# Reading the interface between a minibinder and a DUF3757 protein

The target is a DUF3757 domain-containing protein from Rouxiella aceris, possibly a single domain of it: MNKTTSFILLTVLLSPAVWAASCPSVTSVQKGCDEGDCKKISFEDENGKWAGSQSGLISRDINHFLQATRVKMYGGEGINCTYKTQGDGRVNISFLGKEDKLYSFKLSDKWLDQQDDIAICTATSHTHCSFEPKIAE

The starting design is a 69-residue minibinder: NEEDEEEDEKLKELIDEASILIESIVVDLRFVDLDEEEKKTLKERYVELKKLYERYRRKLQRRRRRRRQ

The predicted pose of the binder on its target:
């Protein structure tokens, strides 16, 4: 039945909104393409703002997710998501989040080298490389 | 006040641009078949961008701390 429920709910320390997040779907990234050749990409989702660009062969046809990368920075961390386009082309988009917050990220156990300056998660599914953004300051 | 908010917003834009560039370099170093000179150039740029990012972050923190006094 109910197990001491109200005590847990009333411990005002049950507070941080915990986000379960992952790299955006190809569809979301595609919708963020600029009007021209998708060299620049910008969009917002439920986790906040994302922005980035293509490198290599420029193509409007974004194929599939490749990898997520976490980089340690001053006061926080950044996450980049990489997608294959065509030829040697890639899309790289960075998580900018909400309202100019500094973030750190709790990475799932799918990520390699989490103790290093650069952590990596390679997968075919964009949801495999999950993380929880946390406000660092 | 509006001038302080505008300056902070500009600084935030610079910080965002720096982070995007830093993260893009990390990807390039891992995915692009670069010769040694190209790698050296990107690594130097990475280091300089991290210094710039830190400087902008410290500046924004100082501006916010002064307004709270």
């Amino acid at each position: 039945m109910n197990k001491t429920t109200s005590f847990i709910l009333l411990t005002v320390l049950l507070s941080p909104a915990v986000w379960a997040a992952s790299c955006p779907s190809v569809t979301s990234v595609q919708k963020g393409c600029d009007e021209g050749d998708c060299k620049k990409i910008s969009f917002e989702d439920e986790n906040g703002k994302w922005a980035g660009s293509q490198s290599g062969l420029i193509s409007r046809d974004i194929n599939h997710f490749l990898q997520a990368t976490r980089v340690k920075m001053y006061g926080g961390e950044g996450i980049n998501c990489t997608y294959k386009t065509q030829g040697d082309g890639r899309v790289n988009i960075s998580f900018l989040g909400k309202e100019d917050k500094l973030y750190s990220f709790k990475l799932s156990d799918k990520w390699l080298d989490q103790q290093d300056d650069i952590a990596i998660c390679t997968a075919t599914s964009h949801t495999h490389c999950s993380f929880e953004p946390k406000i660092a300051e | 006040n509006e001038e302080d908010e505008e300056e902070d917003e500009k600084l935030k834009e610079l910080i965002d641009e720096a982070s995007i560039l830093i993260e893009s370099i990390v990807v390039d170093l891992r995915f692009v078949d670069l010769d040694e000179e190209e790698k050296k150039t990107l690594k130097e740029r990475y280091v300089e961008l991290k210094k710039l990012y830190e400087r902008y972050r410290r500046k924004l923190q100082r501006r916010r701390r002064r307004r709270r006094q």

The site is a set of target strands and their neighboring loops. Binder helix 1 lies across the strands, meeting both nonpolar target residues (Val71, Leu96, Ile118) and polar ones (Asn80, Asn92, Ser94). Helix 2 rests against target loops carrying Met73, Tyr74, Asp100 and Leu102.

All structures and changes in binding here come from computer prediction, with nothing measured at the bench. Each candidate is made from, and compared with, the best design so far, called the reference.

## The Met73 loop and the strands beside it

What happens with Tyr53→Val in binder helix 2? Predicted affinity is far lower. The tyrosine lies against target Met73 and Tyr74, and with valine the binder cannot be placed reliably. A short, branched side chain probably cannot cover the loop as the ring does.

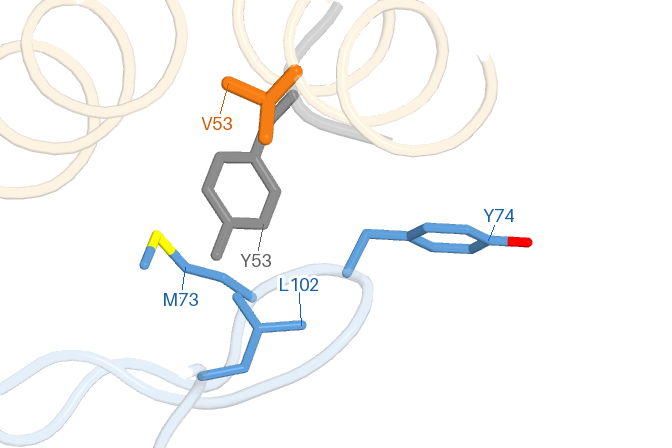
Binder Tyr53→Val beside target Met73, Tyr74 and Leu102, with the old side chain in gray, the new one in orange and target residues in blue. Each close-up shows one of several predicted models, with close polar atoms joined by dashes; the text follows the consensus of the predictions, so the two can differ.

How do Ile22→Trp in helix 1 and Gln61→Phe in helix 2 fare together? The pair is predicted to be damaging. Tryptophan keeps isoleucine's contact with target Met73 and adds Val71, but binder Val26 loses that same partner, which suggests crowding. Position 61 goes from grazing the target to having no consistent contact, and either mutation could be responsible.

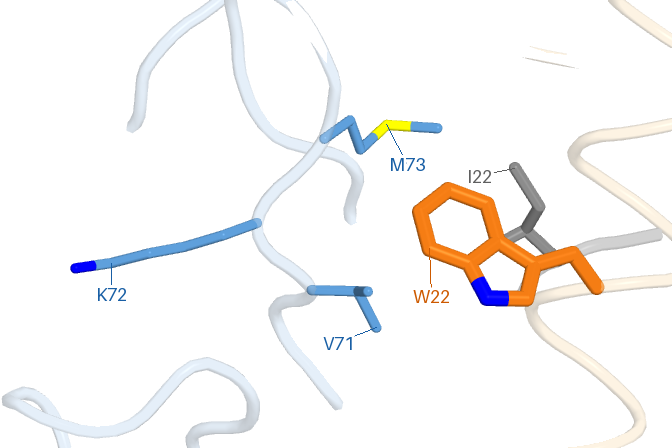
Binder Ile22→Trp with target Val71, Lys72 and Met73.

What about Ile20→Arg with Val26→Ile, both in helix 1? Predicted affinity is lower. In the reference, Ile20 meets target Ala51 and Leu96, while Val26 meets target Val71 and Ile118. These contacts vanish as the binder adopts another pose, perhaps because the nonpolar patches accommodate extra charge or bulk poorly.

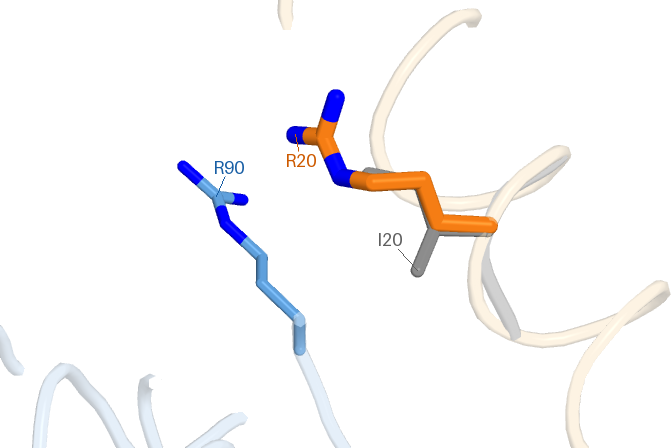
Binder Ile20→Arg with target Arg90, the old binder superimposed on the new pose.

## The Leu102 loop and the Gln67 side

Does reversing a charge in helix 2, Arg57→Glu, matter? It is predicted to be damaging. Glutamate still rests on target Tyr74 and Leu102, but target Asp117 loses its hydrogen bond to binder Tyr46 and its salt bridge to binder Lys50. The cost may therefore arise elsewhere along the helix.

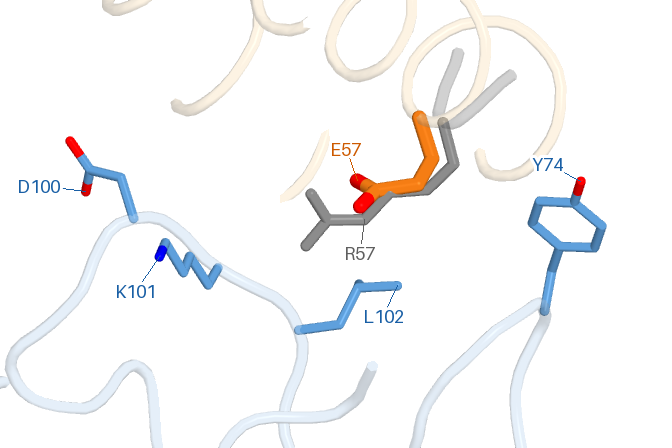
Binder Arg57→Glu among target Tyr74, Asp100, Lys101 and Leu102.

What does Asp28→His do in helix 1? Predicted affinity is much lower. The aspartate only brushes target Ser55, yet the candidate has no dependable bound arrangement. So faint a contact does not explain the loss.

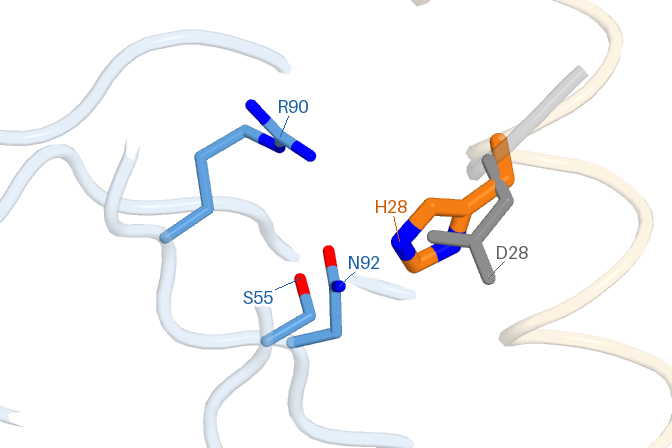
Binder Asp28→His, overlaid on the reference pose, with target Ser55, Arg90 and Asn92.

How does Arg57→Lys compare with the reference? This mutation is predicted to be severely damaging. Arginine's contacts with target Tyr74 and Leu102 give way to an uncertain placement of the whole binder. Since lysine is also positive, charge alone seems not to be what this position supplies.

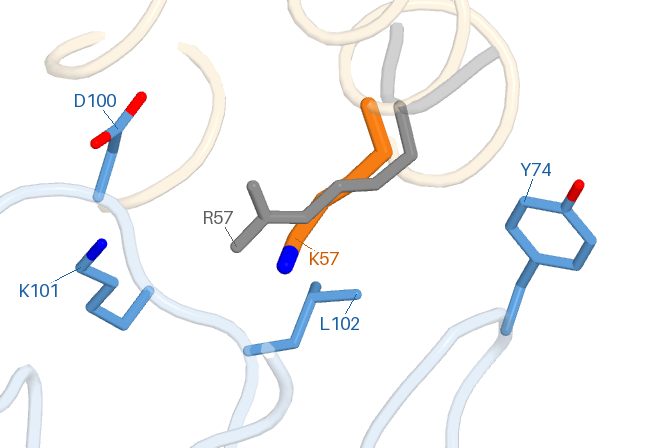
Binder Arg57→Lys with target Tyr74, Asp100, Lys101 and Leu102.

And Arg30→Asp, late in helix 1? Predicted affinity is lower. Arginine leans on target Ile120, whereas aspartate only skims Ile120 and Gln67, and binder Tyr46 loses its hydrogen bond to target Asp117. A short acid may be an awkward neighbor for the target's nonpolar isoleucine.

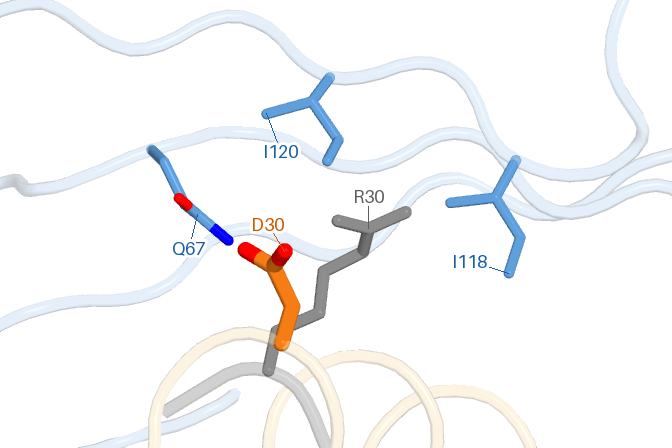
Binder Arg30→Asp near target Gln67, Ile118 and Ile120.

## Around Asp100 and Tyr74

What follows from Lys12→Leu in helix 1 plus Leu60→Ile in helix 2? The candidate has far lower predicted affinity. Lys12 originally touches target Asp100 and Leu60 just reaches it; afterwards, no trustworthy pose emerges. Removing a positive charge near that acid could hurt, as could a helix-unfriendly branched side chain, but the two effects are not separated.

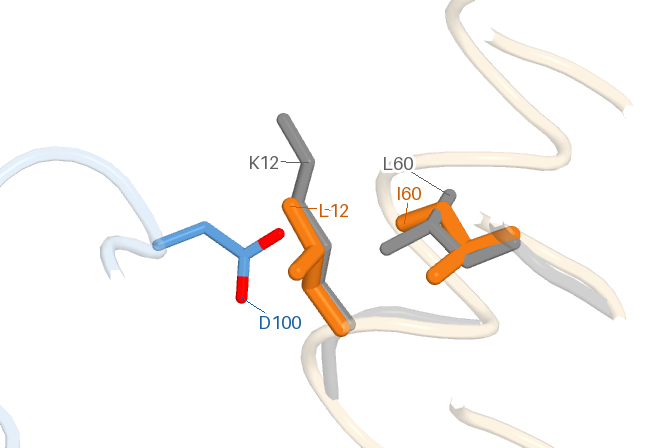
Binder Lys12→Leu and Leu60→Ile, overlaid on the reference pose, with target Asp100.

Where do the neighboring mutations Tyr53→Ala and Glu54→Met lead? They are predicted to be highly damaging. Both original residues contact target Tyr74, with Tyr53 also covering Met73, and the altered binder finds no convincing position. Loss of the ring is a plausible cause, given the valine result, although methionine may contribute.

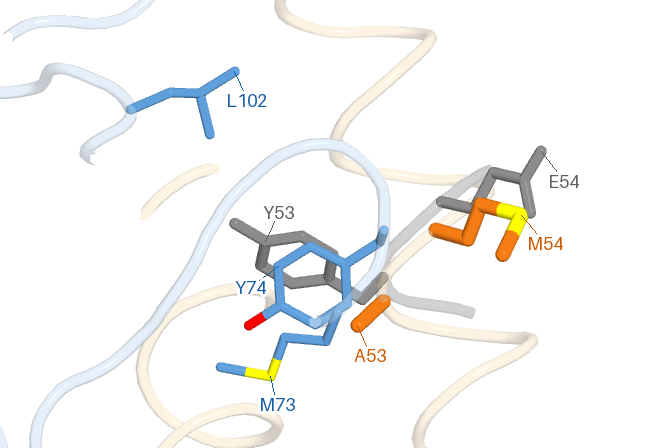
Binder Tyr53→Ala and Glu54→Met with target Met73, Tyr74 and Leu102.

What if the same positions take Tyr53→Phe and Glu54→Ile? Predicted affinity is lower than the reference's. The contacts with target Met73 and Tyr74 survive, but binder Tyr46 and Lys50 let go of target Asp117, and Lys50 loses its hydrogen bond to the target's Lys72 backbone. An aromatic ring appears to preserve local packing without securing the rest of the helix.

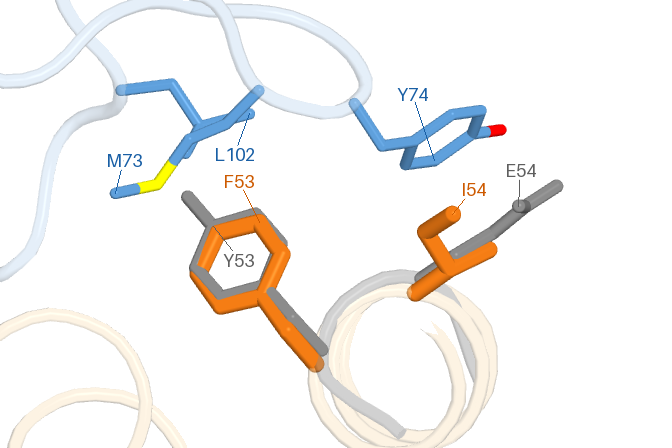
Binder Tyr53→Phe and Glu54→Ile with target Met73, Tyr74 and Leu102.

## The Ser94 and Leu96 strand and nearby loops

What is the effect of shortening a side chain in each helix, with Glu23→Asp and Glu54→Asn? The combination is predicted to be damaging. Aspartate keeps the hydrogen bond to target Ser94 and the contact with Asn80, but no longer reaches Met73 or Gly78. Binder Asn54 still meets target Tyr74, so lost reach at position 23 is a reasonable, unproven explanation.

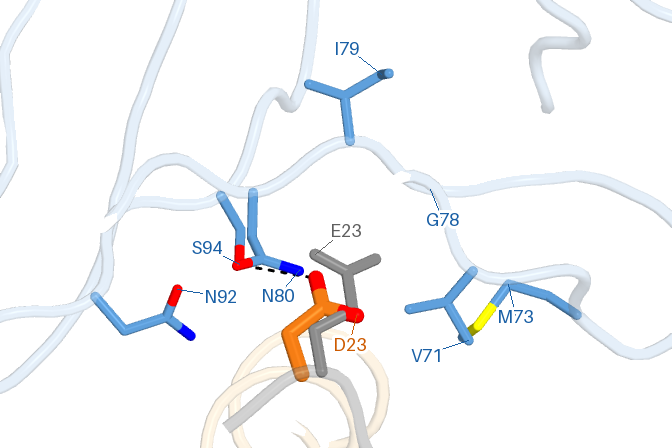
Binder Glu23→Asp amid target residues including Met73, Gly78, Asn80 and Ser94.

How does the binder respond to Asp16→Tyr in helix 1 with Arg57→Asn? Its predicted affinity is lower. Tyrosine sits on target Leu96 just as aspartate does, while asparagine holds target Tyr74 but falls short of Leu102. That missing contact may matter, though the pairing leaves the cause open.

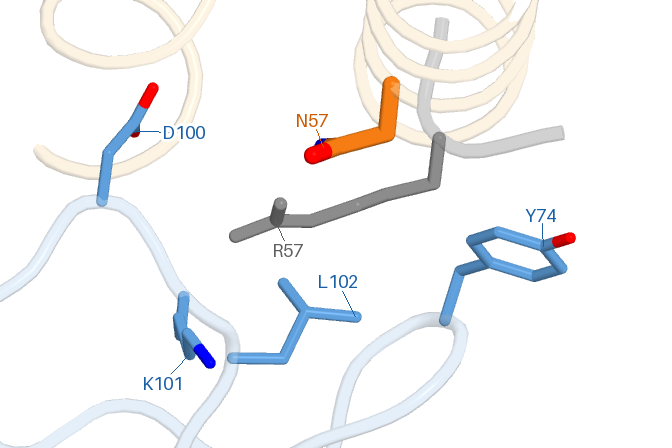
Binder Arg57→Asn with target Tyr74, Asp100, Lys101 and Leu102.

What comes of Lys12→Arg and Ser19→Thr, both in helix 1? Predicted affinity is higher, and this candidate becomes the reference. Arginine adds a salt bridge to the existing contact with target Asp100, and threonine settles against target Met73 and Leu96, which serine only grazes. Binder Asp16 also gains a salt bridge with target Lys49, and binder Leu60 closes onto Asp100. Both charge pairing and threonine's extra methyl group plausibly help, but neither can be credited alone.

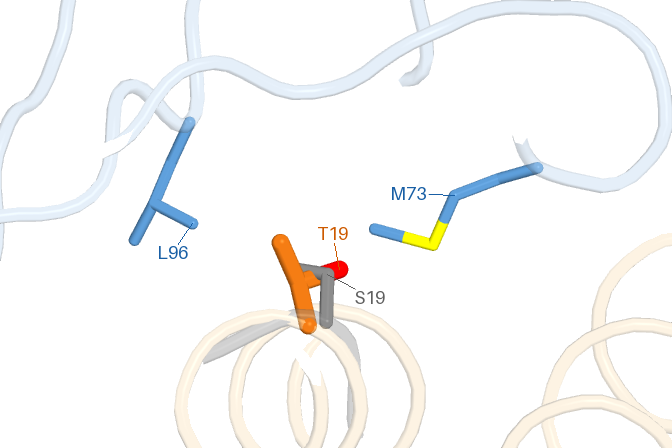
Binder Ser19→Thr with target Met73 and Leu96.

## The Gln67 and Tyr74 flanks

On this new background, what do Arg30→Ala and Glu54→Tyr do? They are predicted to be tolerated, with about the same affinity, and are not carried forward. Alanine gives up arginine's hydrogen bond to target Gln67 and its packing against Ile120. Position 54 stays on target Tyr74, although binder Tyr53 and Arg57 come away from it. New strand contacts from binder Glu23 and Val27 may offset these losses.

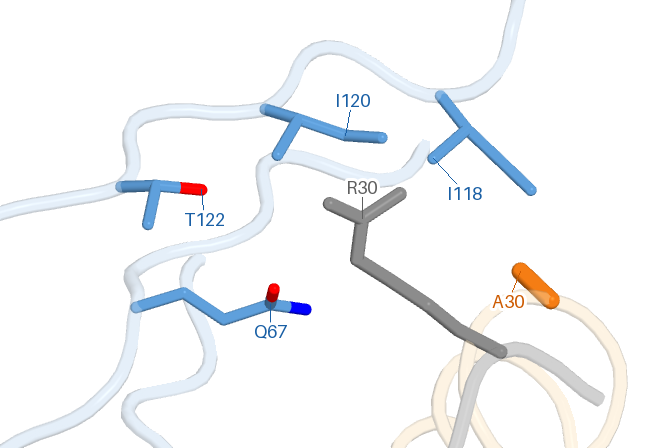
Binder Arg30→Ala with target Gln67, Ile118, Ile120 and Thr122.

How does Arg57→Pro turn out? Predicted affinity is far lower. Proline holds neither of arginine's target partners, Tyr74 and Leu102, and other contacts go too, including that of binder Tyr53 with target Met73. Proline lacks the backbone hydrogen that a helix uses for bonding, so it may distort helix 2.

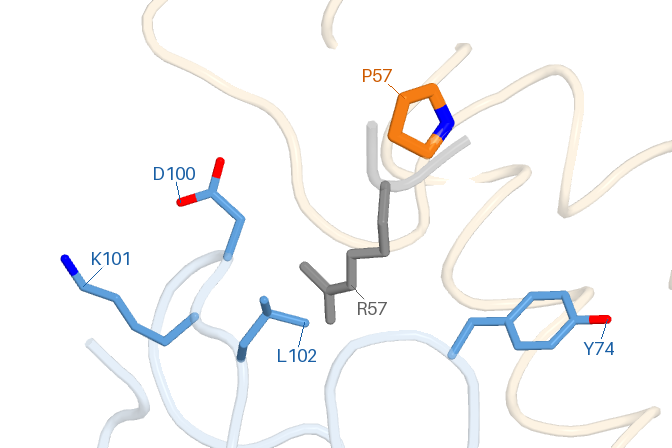
Binder Arg57→Pro with target Tyr74, Asp100, Lys101 and Leu102.

What about Phe31→Trp in helix 1 alongside Arg58→Met in helix 2? Together they are predicted to be damaging. Tryptophan retains target Leu66 and Gln67 and adds a hydrogen bond to the latter, but loses Arg90. Methionine still touches target Tyr74, without arginine's hydrogen bond. Either loss might outweigh the new bond.

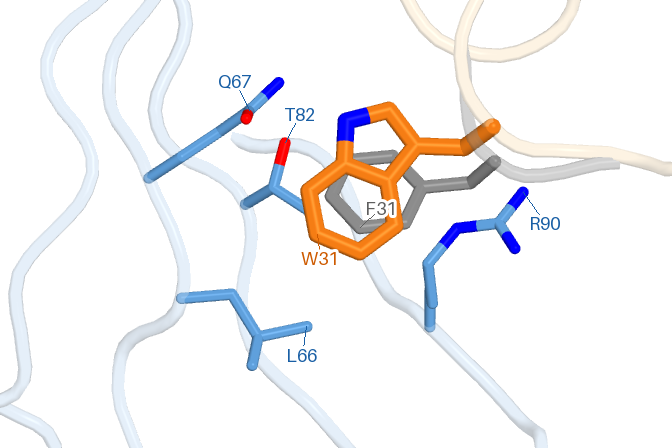
Binder Phe31→Trp with target Leu66, Gln67, Thr82 and Arg90.

## The central strands and the Met73 loop

What does Glu23→Leu do in helix 1? It is predicted to be advantageous, and it joins Arg12 and Thr19 in the reference. Glutamate hydrogen-bonds to target Ser94 and the Ile79 backbone. Leucine forgoes those bonds, keeps contact with target Gly78 and Asn80, and fits against Val71 and Ser94. Burying a charge means stripping away its water, and the hydrogen bonds may not repay that cost as well as nonpolar packing avoids it.

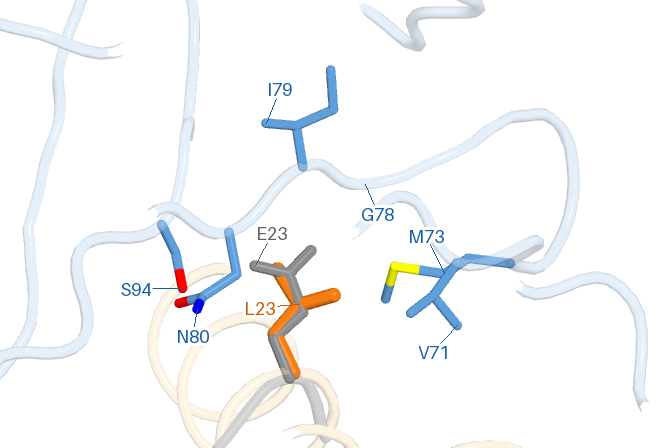
Binder Glu23→Leu amid target Val71, Met73, Gly78, Ile79, Asn80 and Ser94.

How do Tyr53→Lys and Arg58→Val affect helix 2? Predicted affinity is much lower. Lysine scarcely reaches target Met73, and both positions lose target Tyr74. Helix 1 contacts shift too, including loss of the salt bridge between binder Arg12 and target Asp100, which suggests that loosening the loop contacts disturbs the wider interface.

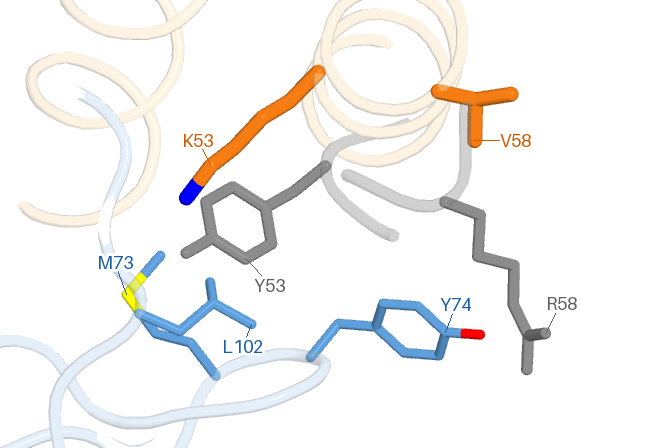
Binder Tyr53→Lys and Arg58→Val with target Met73, Tyr74 and Leu102.

And Tyr53→Met with Arg64→Lys, further along that helix? The pair is predicted to be damaging. Methionine loses target Tyr74 and only brushes Met73, while lysine keeps the salt bridge to target Asp100 without arginine's packing. A flexible chain seems an incomplete substitute for the ring, though both mutations may contribute.

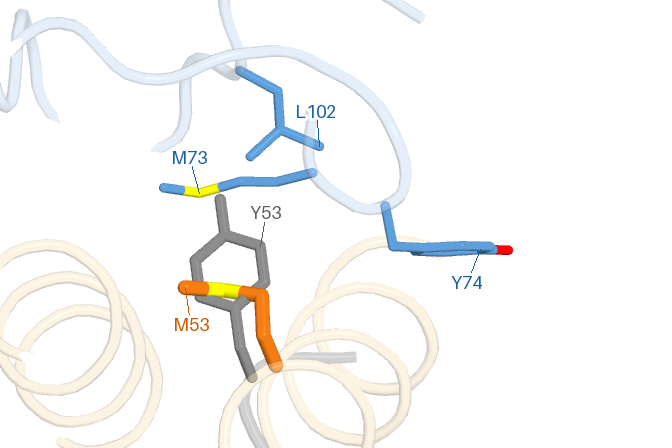
Binder Tyr53→Met with target Met73, Tyr74 and Leu102.

## The whole interface

The best design carries Lys12→Arg, Ser19→Thr and Glu23→Leu. Its interface is modelled with confidence, and its predicted affinity is far higher than the starting design's.

Its sequence is: NEEDEEEDEKLRELIDEATILILSIVVDLRFVDLDEEEKKTLKERYVELKKLYERYRRKLQRRRRRRRQ

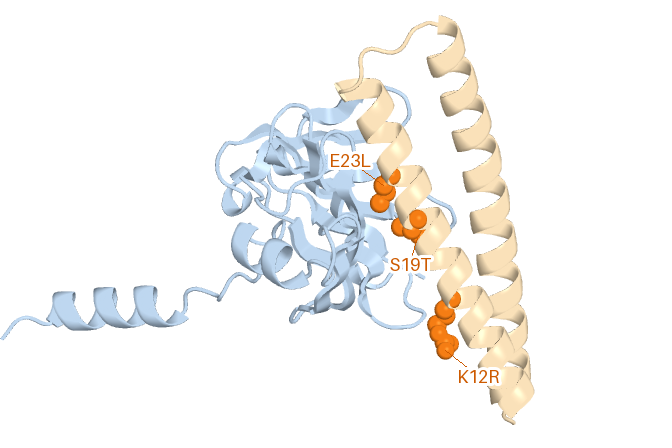
The final complex, with the target in pale blue, the binder in pale orange and side chains that differ from the start as orange spheres.

Along helix 1, the predictions favor a largely nonpolar face of moderately sized side chains. Leucine at binder position 23 has the clearest support, since it is tested alone. Around it, Thr19, Ile20, Ile22 and Val26 cover the target's Ala51, Val71, Met73, Leu96 and Ile118, while Phe31 rests on target Gln67 and Arg90. Complementary charges border this face: binder Arg12 pairs with target Glu99 and Asp100, binder Asp16 with target Lys49, and binder Asp28 with target Arg90.

On helix 2, they favor tyrosine at 53 against target Met73 and Tyr74, and arginine at 57 spanning target Tyr74 and Leu102, with binder Arg64 paired to target Asp100. Every candidate that replaces Tyr53 or Arg57 has lower predicted affinity, even when the change looks conservative. Positions 30 and 54 allow some freedom, at least as an alanine and tyrosine pair. The predictions argue against histidine at 28, aspartate at 30 and proline at 57, and, less certainly because the mutations come in pairs, against leucine at 12, arginine at 20, aspartate at 23 and tryptophan at 22 or 31.